# Side-chain substitutions in a minibinder for RimM

The binding site on RimM, a ribosome maturation factor from Bacilli, mixes exposed hydrocarbon with many acidic side chains. A binder has to cover the nonpolar surface while leaving the nearby charges solvated or suitably paired.

Target sequence: MTNWFNVGRLVNTHGVRGEVRVLSNTDFGEERFAIGSQLKVASSPDEKGTLIQVKSHRKHKNFDLLTFEGYTNMNEVEEFKGKYMYVSEKQLSELGENEFYYHEIIGCQAIDEDGHSLGMIKEIIETGANDVWVVERKGKKDLLLPYIEDVIKEVNLNESIVKVHLLEGLDDV

Starting binder: RRYRRGSNPWAEGRTVEELDRVDLRIEELARALAQFYLRKVRALEAGNYDERDLRQAKLLYEIFASLFETVERRRLAR

Modelled complex:
């Protein structure tokens, strides 16, 4: 069973050459609407809908303007007006096994290898090398965890839990 | 190791005070890890170390020292 996630709403056509106006509801529009992306246009996520492939993408005022492979004029895209756009769960998982969305990690509980809660991940500091995950702790200084194999041992997004090995030195401050 | 483009949680949506607080924590940790690493080096010279522990201490120090240098460059650019 393929799950589909809303990424925007097709609000109108644009011009006569098959462009459509999309109101995006994703922070990842550059990726979701990239040329070659496969999306579903439908009235609901469970509807079979129409599978399309993005041919072009540009910003225009408050809209993303898209064209689709095989749809070259206004008449061919008129039926999409008012429908929603979805991305498949598979396309989301095409991030590598060790790649995570920012929003999936924020709010997870950090737990040590003995099962003790360390706190909640509130922030991720993006660097050019090793990102640092900030854990908020009650009554204690924030814990700064580098994203390396020796420290971040397991990420369980289904349970919103991150298993951590506190290397000597990390918690002495 | 990848986050979506257009998202930078370190700088985006935070006040100057919030940035300063995180930057100070980074500086504090970088300095503590420098001393921690030096202790491991001295333990090596005395024959009282695990080679893995030394590599881990060095890695941690390098990560946070580099991050602190980035923080300093950003602070001076502001």
């Amino acid at each position: 069973m393929t799950n589909w996630f809303n990424v925007g709403r097709l609000v109108n056509t644009h011009g006569v050459r098959g462009e459509v106006r999309v109101l995006s509801n994703t922070d990842f529009g550059e990726e979701r609407f990239a040329i070659g992306s496969q999306l579903k246009v439908a009235s609901s996520p469970d509807e079979k809908g129409t599978l399309i492939q993005v041919k072009s993408h540009r910003k225009h005022k408050n809209f993303d303007l898209l064209t689709f492979e095989g749809y070259t004029n206004m008449n061919e895209v008129e039926e999409f007006k008012g429908k929603y756009m979805y991305v498949s769960e598979k396309q989301l998982s095409e991030l590598g096994e060790n790649e995570f969305y920012y929003h999936e990690i924020i709010g997870c509980q950090a737990i040590d290898e003995d099962g003790h809660s360390l706190g909640m991940i509130k922030e991720i500091i993006e660097t050019g090398a090793n990102d640092v995950w900030v854990v908020e702790r009650k009554g204690k200084k924030d814990l700064l965890l580098p994203y390396i194999e020796d420290v971040i041992k397991e990420v369980n997004l289904n349970e919103s839990i991150v298993k951590v090995h506190l290397l000597e030195g990390l918690d002495d401050v | 190791r990848r986050y979506r483009r257009g998202s930078n949680p370190w700088a985006e949506g935070r006040t100057v005070e919030e940035l300063d607080r995180v930057d100070l924590r980074i500086e504090e940790l970088a300095r503590a890890l420098a001393q921690f690493y030096l202790r491991k080096v001295r333990a090596l010279e005395a024959g009282n170390y695990d080679e893995r522990d030394l590599r881990q201490a060095k890695l941690l120090y390098e990560i946070f020292a580099s991050l602190f240098e980035t923080v300093e460059r950003r602070r001076l650019a502001r």

The 78-residue binder met the target through an N-terminal loop and two helices. All structures and binding outcomes here were predicted, and none was tested by experiment. Each trial was made on, and compared with, the best design so far.

## Trial 1: Arg14Lys + Leu60Tyr

Binder Arg14 formed a salt bridge with target Glu123, while Leu60, in helix 2, lay against target Leu167 and Leu170. Introducing Arg14Lys + Leu60Tyr brought a predicted decline in binding. The variant could not be placed reliably. Lysine kept the charge, so the bulkier, more polar tyrosine may have been the poorer fit, but the two were not tested separately.

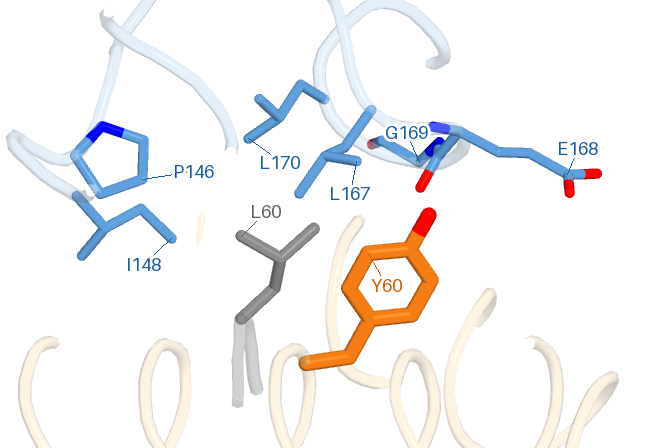
Leu60Tyr laid onto the earlier pose near target Leu167 and Leu170, with the old side chain gray, the new one orange and target residues blue. Each close-up shows one of several predicted models, with close polar atoms joined by dashes; the description keeps to bonds found in a majority of the models.

## Trial 2: Leu29Met + Phe64Gln

Binder Leu29, in helix 1, contacted target Leu144 and Val173, and Phe64, in helix 2, covered target Val132, Leu144 and Pro146. The pair greatly weakened predicted affinity. No dependable complex emerged. Replacing an aromatic ring with an amide plausibly left a polar group facing hydrocarbon, though methionine may also have contributed.

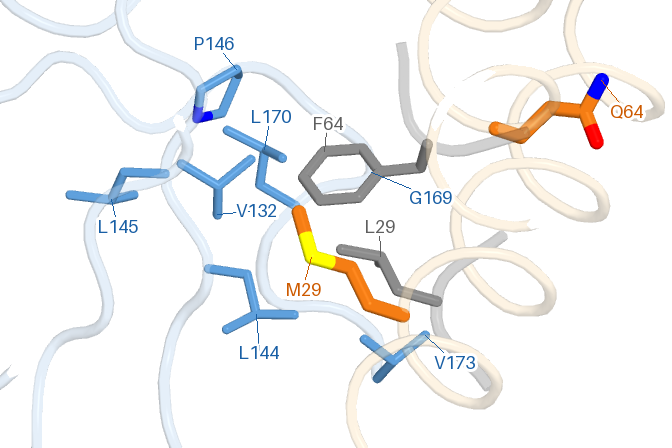
Leu29Met + Phe64Gln laid onto the earlier pose near target Val132, Leu144, Pro146 and Val173.

## Trial 3: Leu59Met + Ile63Leu

In helix 2, Leu59 touched target Ile148, and Ile63 touched target Asn130, Pro146 and Ile148. With both replaced, the binder was expected to bind worse. The new residues kept the same partners, but the binder shifted. It gained contacts with target Ile125, Thr127 and Val132, while helix 1 lost its packing on target Gly169 and its salt bridge to Glu168. Side-chain shape therefore seemed to matter even when nonpolar character was conserved.

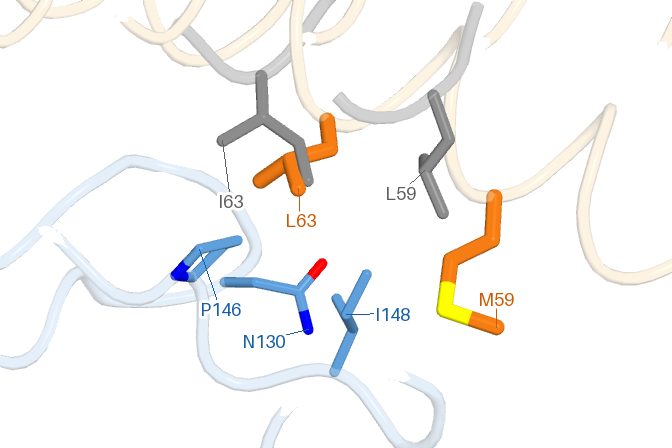
Leu59Met + Ile63Leu beside target Asn130, Pro146 and Ile148.

## Trial 4: Arg4Gln + Arg25Ile

Binder loop residue Arg4 rested on target Phe28 and Tyr101 and paired with Glu31, close to the target's like-charged Arg32. Arg25, in helix 1, lay against target Lys141 and hydrogen-bonded to the Asp142 backbone. Modeling suggested that the substituted binder lost much of its affinity. Its position was unresolved. Removing two positive charges and their polar contacts may have been costly against this acidic surface.

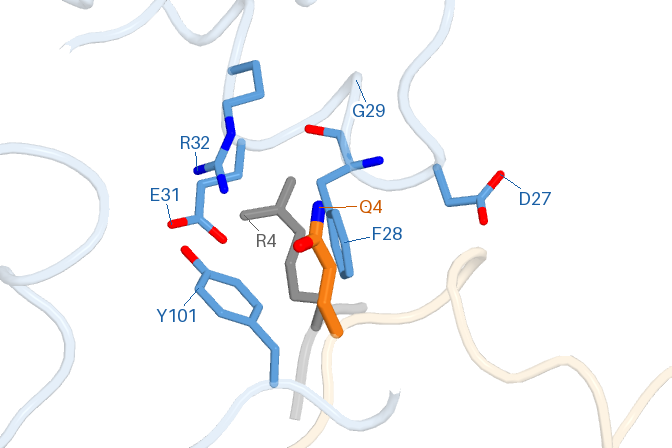
Arg4Gln laid onto the earlier pose near target Phe28, Glu31, Arg32 and Tyr101.

## Trial 5: Trp10Ser + Ala32Ser

Binder Trp10, in the loop, sat on target Ile125, and Ala32, in helix 1, on target Val173. The predicted interaction benefited from the two serines, and this variant became the best design so far. Ser10 contacted target Glu123 and hydrogen-bonded to the Ile124 backbone, while Ser32 met target Asp172. Binder Asn8 also bonded to that backbone, and Arg21 paired with target Asp142. Removing the bulky indole may have let the loop approach the strand, although neither serine was tested alone.

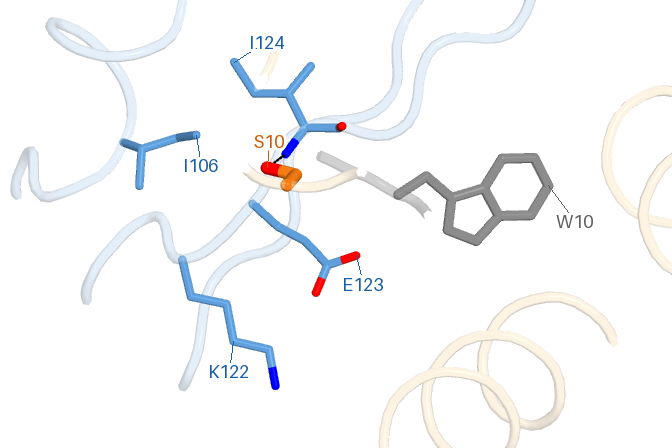
Trp10Ser near target Glu123 and Ile124, with the old binder laid onto the new pose.

## Trial 6: Leu33Phe + Thr70Ala

Binder Leu33, in helix 1, lay against target Gly169, whereas Thr70, in helix 2, had no consistent partner. The combination was predicted to be strongly unfavorable for binding. No reliable pose was found. Glycine allows a close approach to the backbone, so a rigid ring there may have crowded the interface.

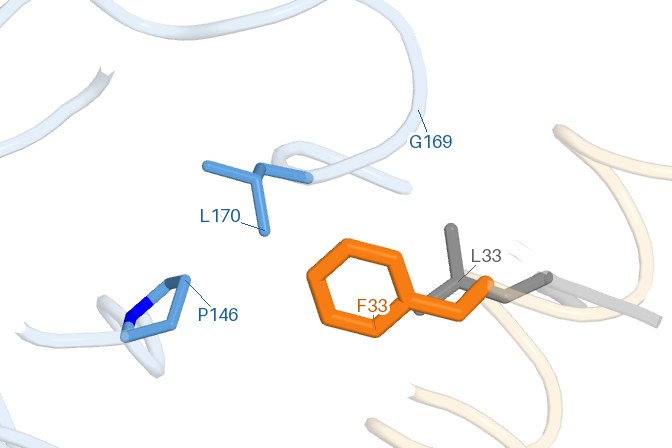
Leu33Phe laid onto the earlier pose near target Pro146, Gly169 and Leu170.

## Trial 7: Arg5Pro + Leu33Phe

Binder Arg5, in the loop, only grazed target Phe100 and Tyr102, and Leu33 contacted target Gly169. Introducing proline and phenylalanine produced a large predicted decline in binding. The complex again remained uncertain. Proline could have constrained the loop, but the shared phenylalanine was the simpler explanation for both this result and trial 6.

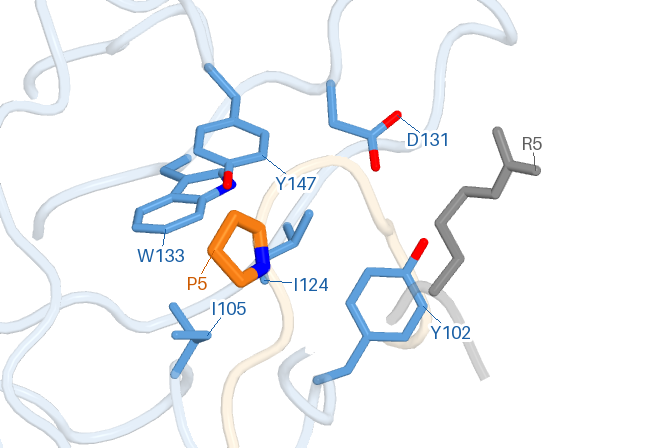
Arg5Pro laid onto the earlier pose near target Tyr102, Asp131 and Trp133.

## Trial 8: Leu33Phe + Ile63Leu

Binder Leu33 faced target Gly169, and Ile63 now touched target Asn130 and Pro146. These substitutions sharply weakened predicted affinity. Phe33 reached target Pro146, Gly169 and Leu170, and Leu63 contacted Pro146 and Ile148. However, binder Leu60 lost target Leu167 and Leu170, and Arg21 lost its salt bridge. The ring may have competed with Leu60 for space. Every Phe33 variant had fared far worse, which implicated that residue without isolating it.

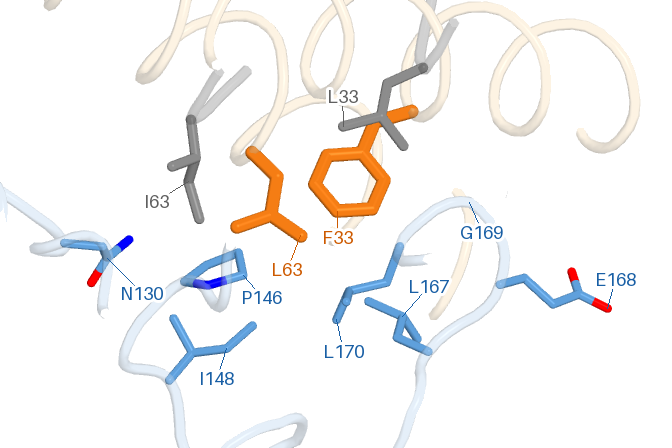
Leu33Phe + Ile63Leu beside target Pro146, Ile148, Gly169 and Leu170.

## Trial 9: Arg5Met + Ser32Tyr

Binder Arg5 brushed target Phe100 and Tyr102, and Ser32 touched target Asp172. With methionine and tyrosine in place, the binder was expected to bind worse. Met5 reached target Leu92 and Tyr101, and Tyr32 covered target Gly169 and Val173. Binder Arg25 came near target Arg137, so charge repulsion may have offset the added packing, but the contacts gave no clear explanation.

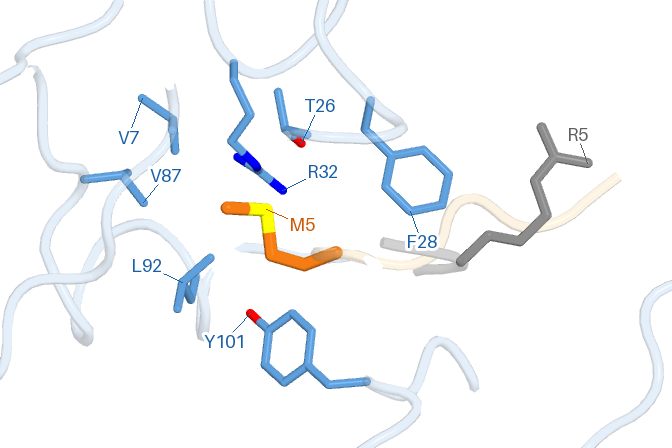
Arg5Met near target Phe28, Leu92 and Tyr101, with the old binder laid onto the new pose.

## Trial 10: Val22Ile + Leu24Arg

In helix 1, Val22 made only marginal contact with target Glu123 and Ile125, and Leu24 had no persistent partner. Modeling suggested a large gain in affinity, and the variant became the best design so far, retaining both serines. Neither new residue touched the target consistently. Instead the binder shifted, bringing Ile26 onto target Ile125 and Leu29 onto target Lys141 and Asp142, while binder Asn8, Ser10 and Arg14 gave up contacts. The effect was presumably indirect, perhaps through helix positioning or added positive charge.

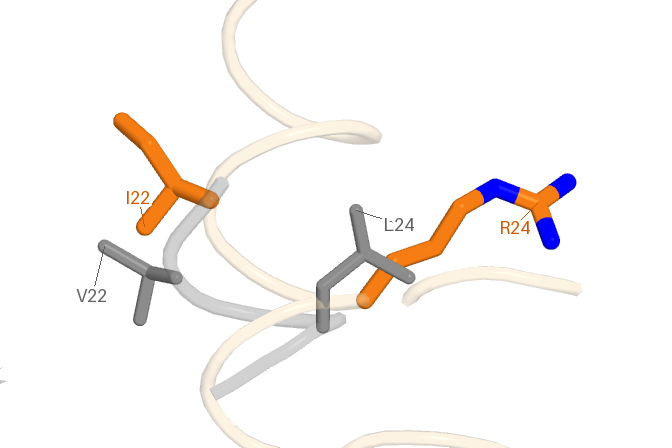
Val22Ile + Leu24Arg, with the old binder laid onto the new pose and no target residue close enough to draw.

## Trial 11: Arg1Lys + Arg5His

Binder Arg1 had no stable contact, while Arg5 now rested on target Tyr102 and paired with Glu126. The predicted interaction was essentially unaffected, and the substitutions were not kept. Lys1 formed a salt bridge with target Asp131, and His5 only skimmed target Tyr102 and His103. One ion pair may have compensated for the other, or both may have contributed little.

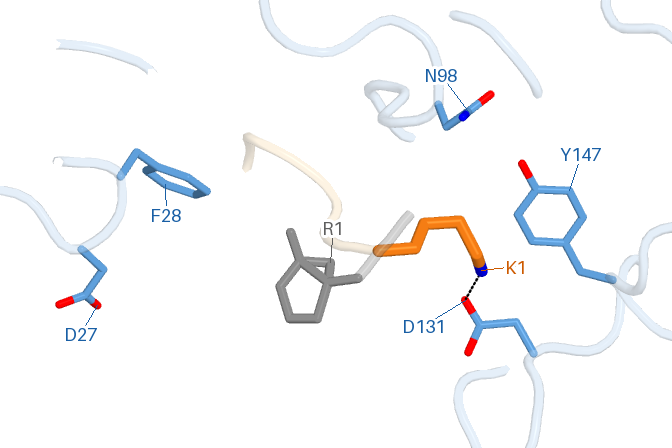
Arg1Lys near target Asp131 and Tyr147.

## Trial 12: Arg2Lys + Tyr3Leu

Binder Arg2 lightly touched target residues including Asn98 and Glu99. Tyr3 sat among target Phe100, Tyr102 and Tyr147 and hydrogen-bonded to Asp131. The pair was about neutral for predicted binding and was not kept. Lys2 remained peripheral, while Leu3 lost the hydrogen bond but kept the aromatic partners and added target Ile124 and Trp133. Nonpolar filling apparently sufficed in this pocket.

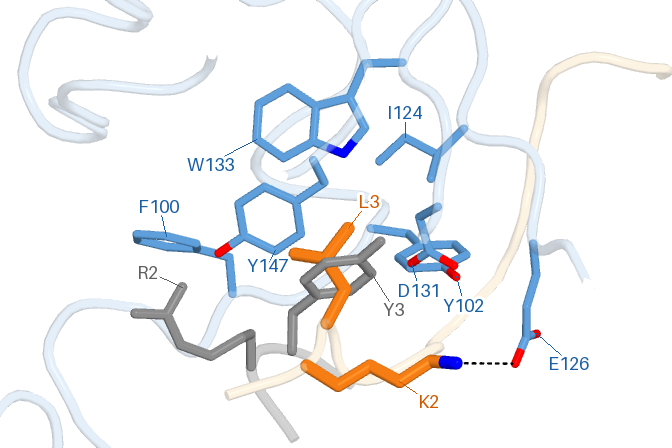
Arg2Lys + Tyr3Leu near target Phe100, Tyr102, Trp133 and Tyr147.

## Trial 13: Ala30Ile + Leu33Ile

In helix 1, Ala30 just reached target Leu144, and Leu33 now lay on target Leu144 and Leu170. Introducing both isoleucines gave a predicted decline in binding. Ile30 contacted target Leu144, but Ile33 exchanged its partners for Val173. Binder Ile26 lost target Ile125, and Tyr37 lost its hydrogen bond to the target Leu170 backbone. Extra bulk and branching near the helix backbone may have disturbed a close fit.

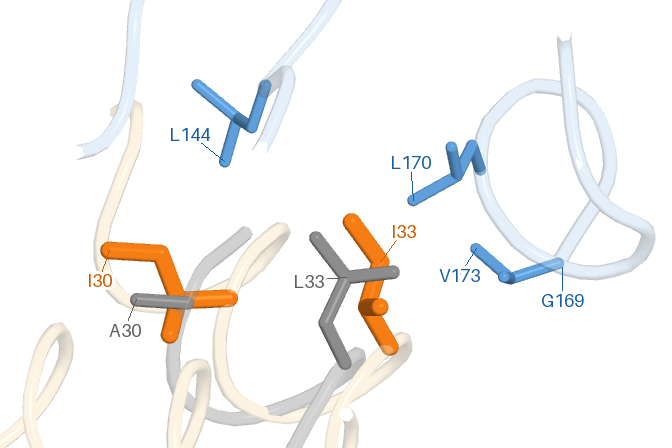
Ala30Ile + Leu33Ile beside target Leu144, Leu170 and Val173.

## Trial 14: Ile26Leu + Lys40Phe

Also in helix 1, Ile26 contacted target Ile125 and Leu144, and Lys40 formed a salt bridge with target Glu168. The substitutions greatly weakened predicted affinity. Leu26 traded target Leu144 for Val132, and Phe40 found no lasting partner. The binder shifted, with Leu29 losing target Lys141 and Asp142 and Leu33 losing target Leu144. New hydrogen bonds from the loop apparently could not offset the lost ion pair and packing.

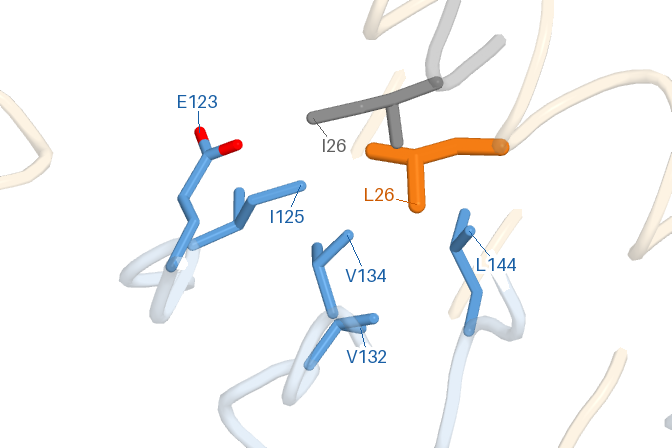
Ile26Leu beside target Ile125, Val132 and Leu144.

## Trial 15: Arg4Thr + Asn48Asp

Binder Arg4 lay on target Phe28 and Tyr101, with a backbone hydrogen bond to Phe100, and Asn48 had no regular target contact. The variant was expected to bind about as well as before and was not kept. Thr4 only grazed target Phe100, Tyr101 and Tyr102, Asp48 stayed unengaged, and binder Phe64 gained target Leu144. Arg4 thus seemed dispensable here, hinting that Arg25Ile mattered more in trial 4, although the background differed.

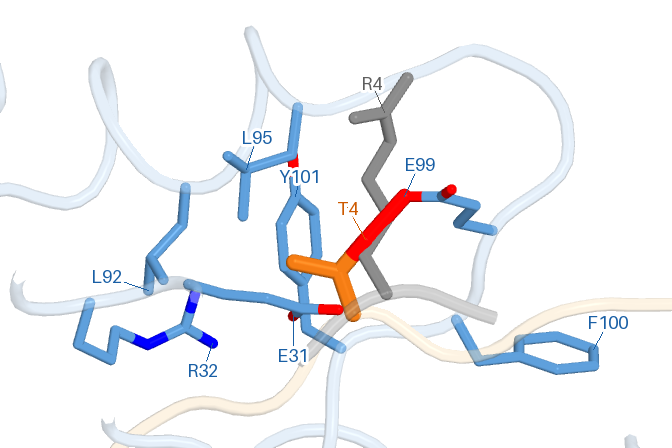
Arg4Thr near target Phe100 and Tyr101, with the old binder laid onto the new pose.

## The resulting design

The best design overall came from trial 10 and carried Trp10Ser + Val22Ile + Leu24Arg + Ala32Ser. Its predicted binding was far better than the starting design's, and its interface was modeled with confidence.

Final binder: RRYRRGSNPSAEGRTVEELDRIDRRIEELARSLAQFYLRKVRALEAGNYDERDLRQAKLLYEIFASLFETVERRRLAR

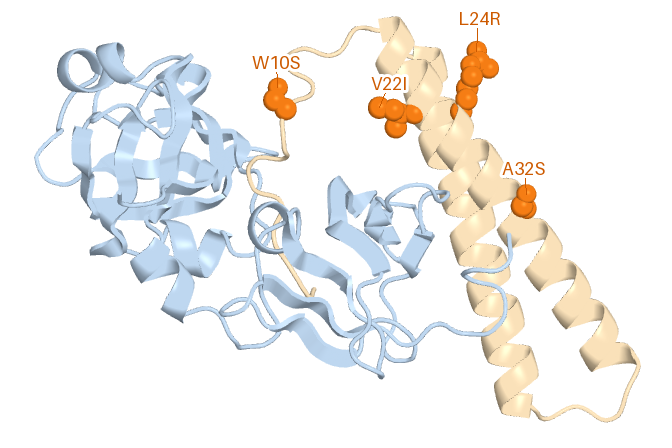
The final complex, with the target pale blue, the binder pale orange and side chains that differ from the start as orange spheres.

## What the predictions favored

The predictions favored a closely fitted nonpolar face. Binder Ile26, Leu29, Leu33, Leu59, Leu60, Ile63, Phe64 and Leu67 covered a target surface centered on Ile125, Val132, Leu144, Pro146, Ile148 and Leu170. Binder Phe36 and Tyr37 lay against the target loop around Gly169, with Tyr37 hydrogen-bonding to its backbone. At the edges, basic side chains met target acids, Lys40 with Glu168 and Arg74 with Glu123.

The binder's N-terminus was more tolerant, accepting tyrosine or leucine at position 3 in the target's aromatic pocket. Small polar residues at binder positions 10 and 32, with isoleucine at 22 and arginine at 24, accompanied the predicted gains.

Because substitutions came in pairs, individual assignments remained inferences. The clearest thing to avoid was phenylalanine at binder position 33. The predictions also disfavored variants with tyrosine at 32 or 60, glutamine at 64, no charge at 25 or 40, or leucine and isoleucine interchanged at 26, 33 or 63.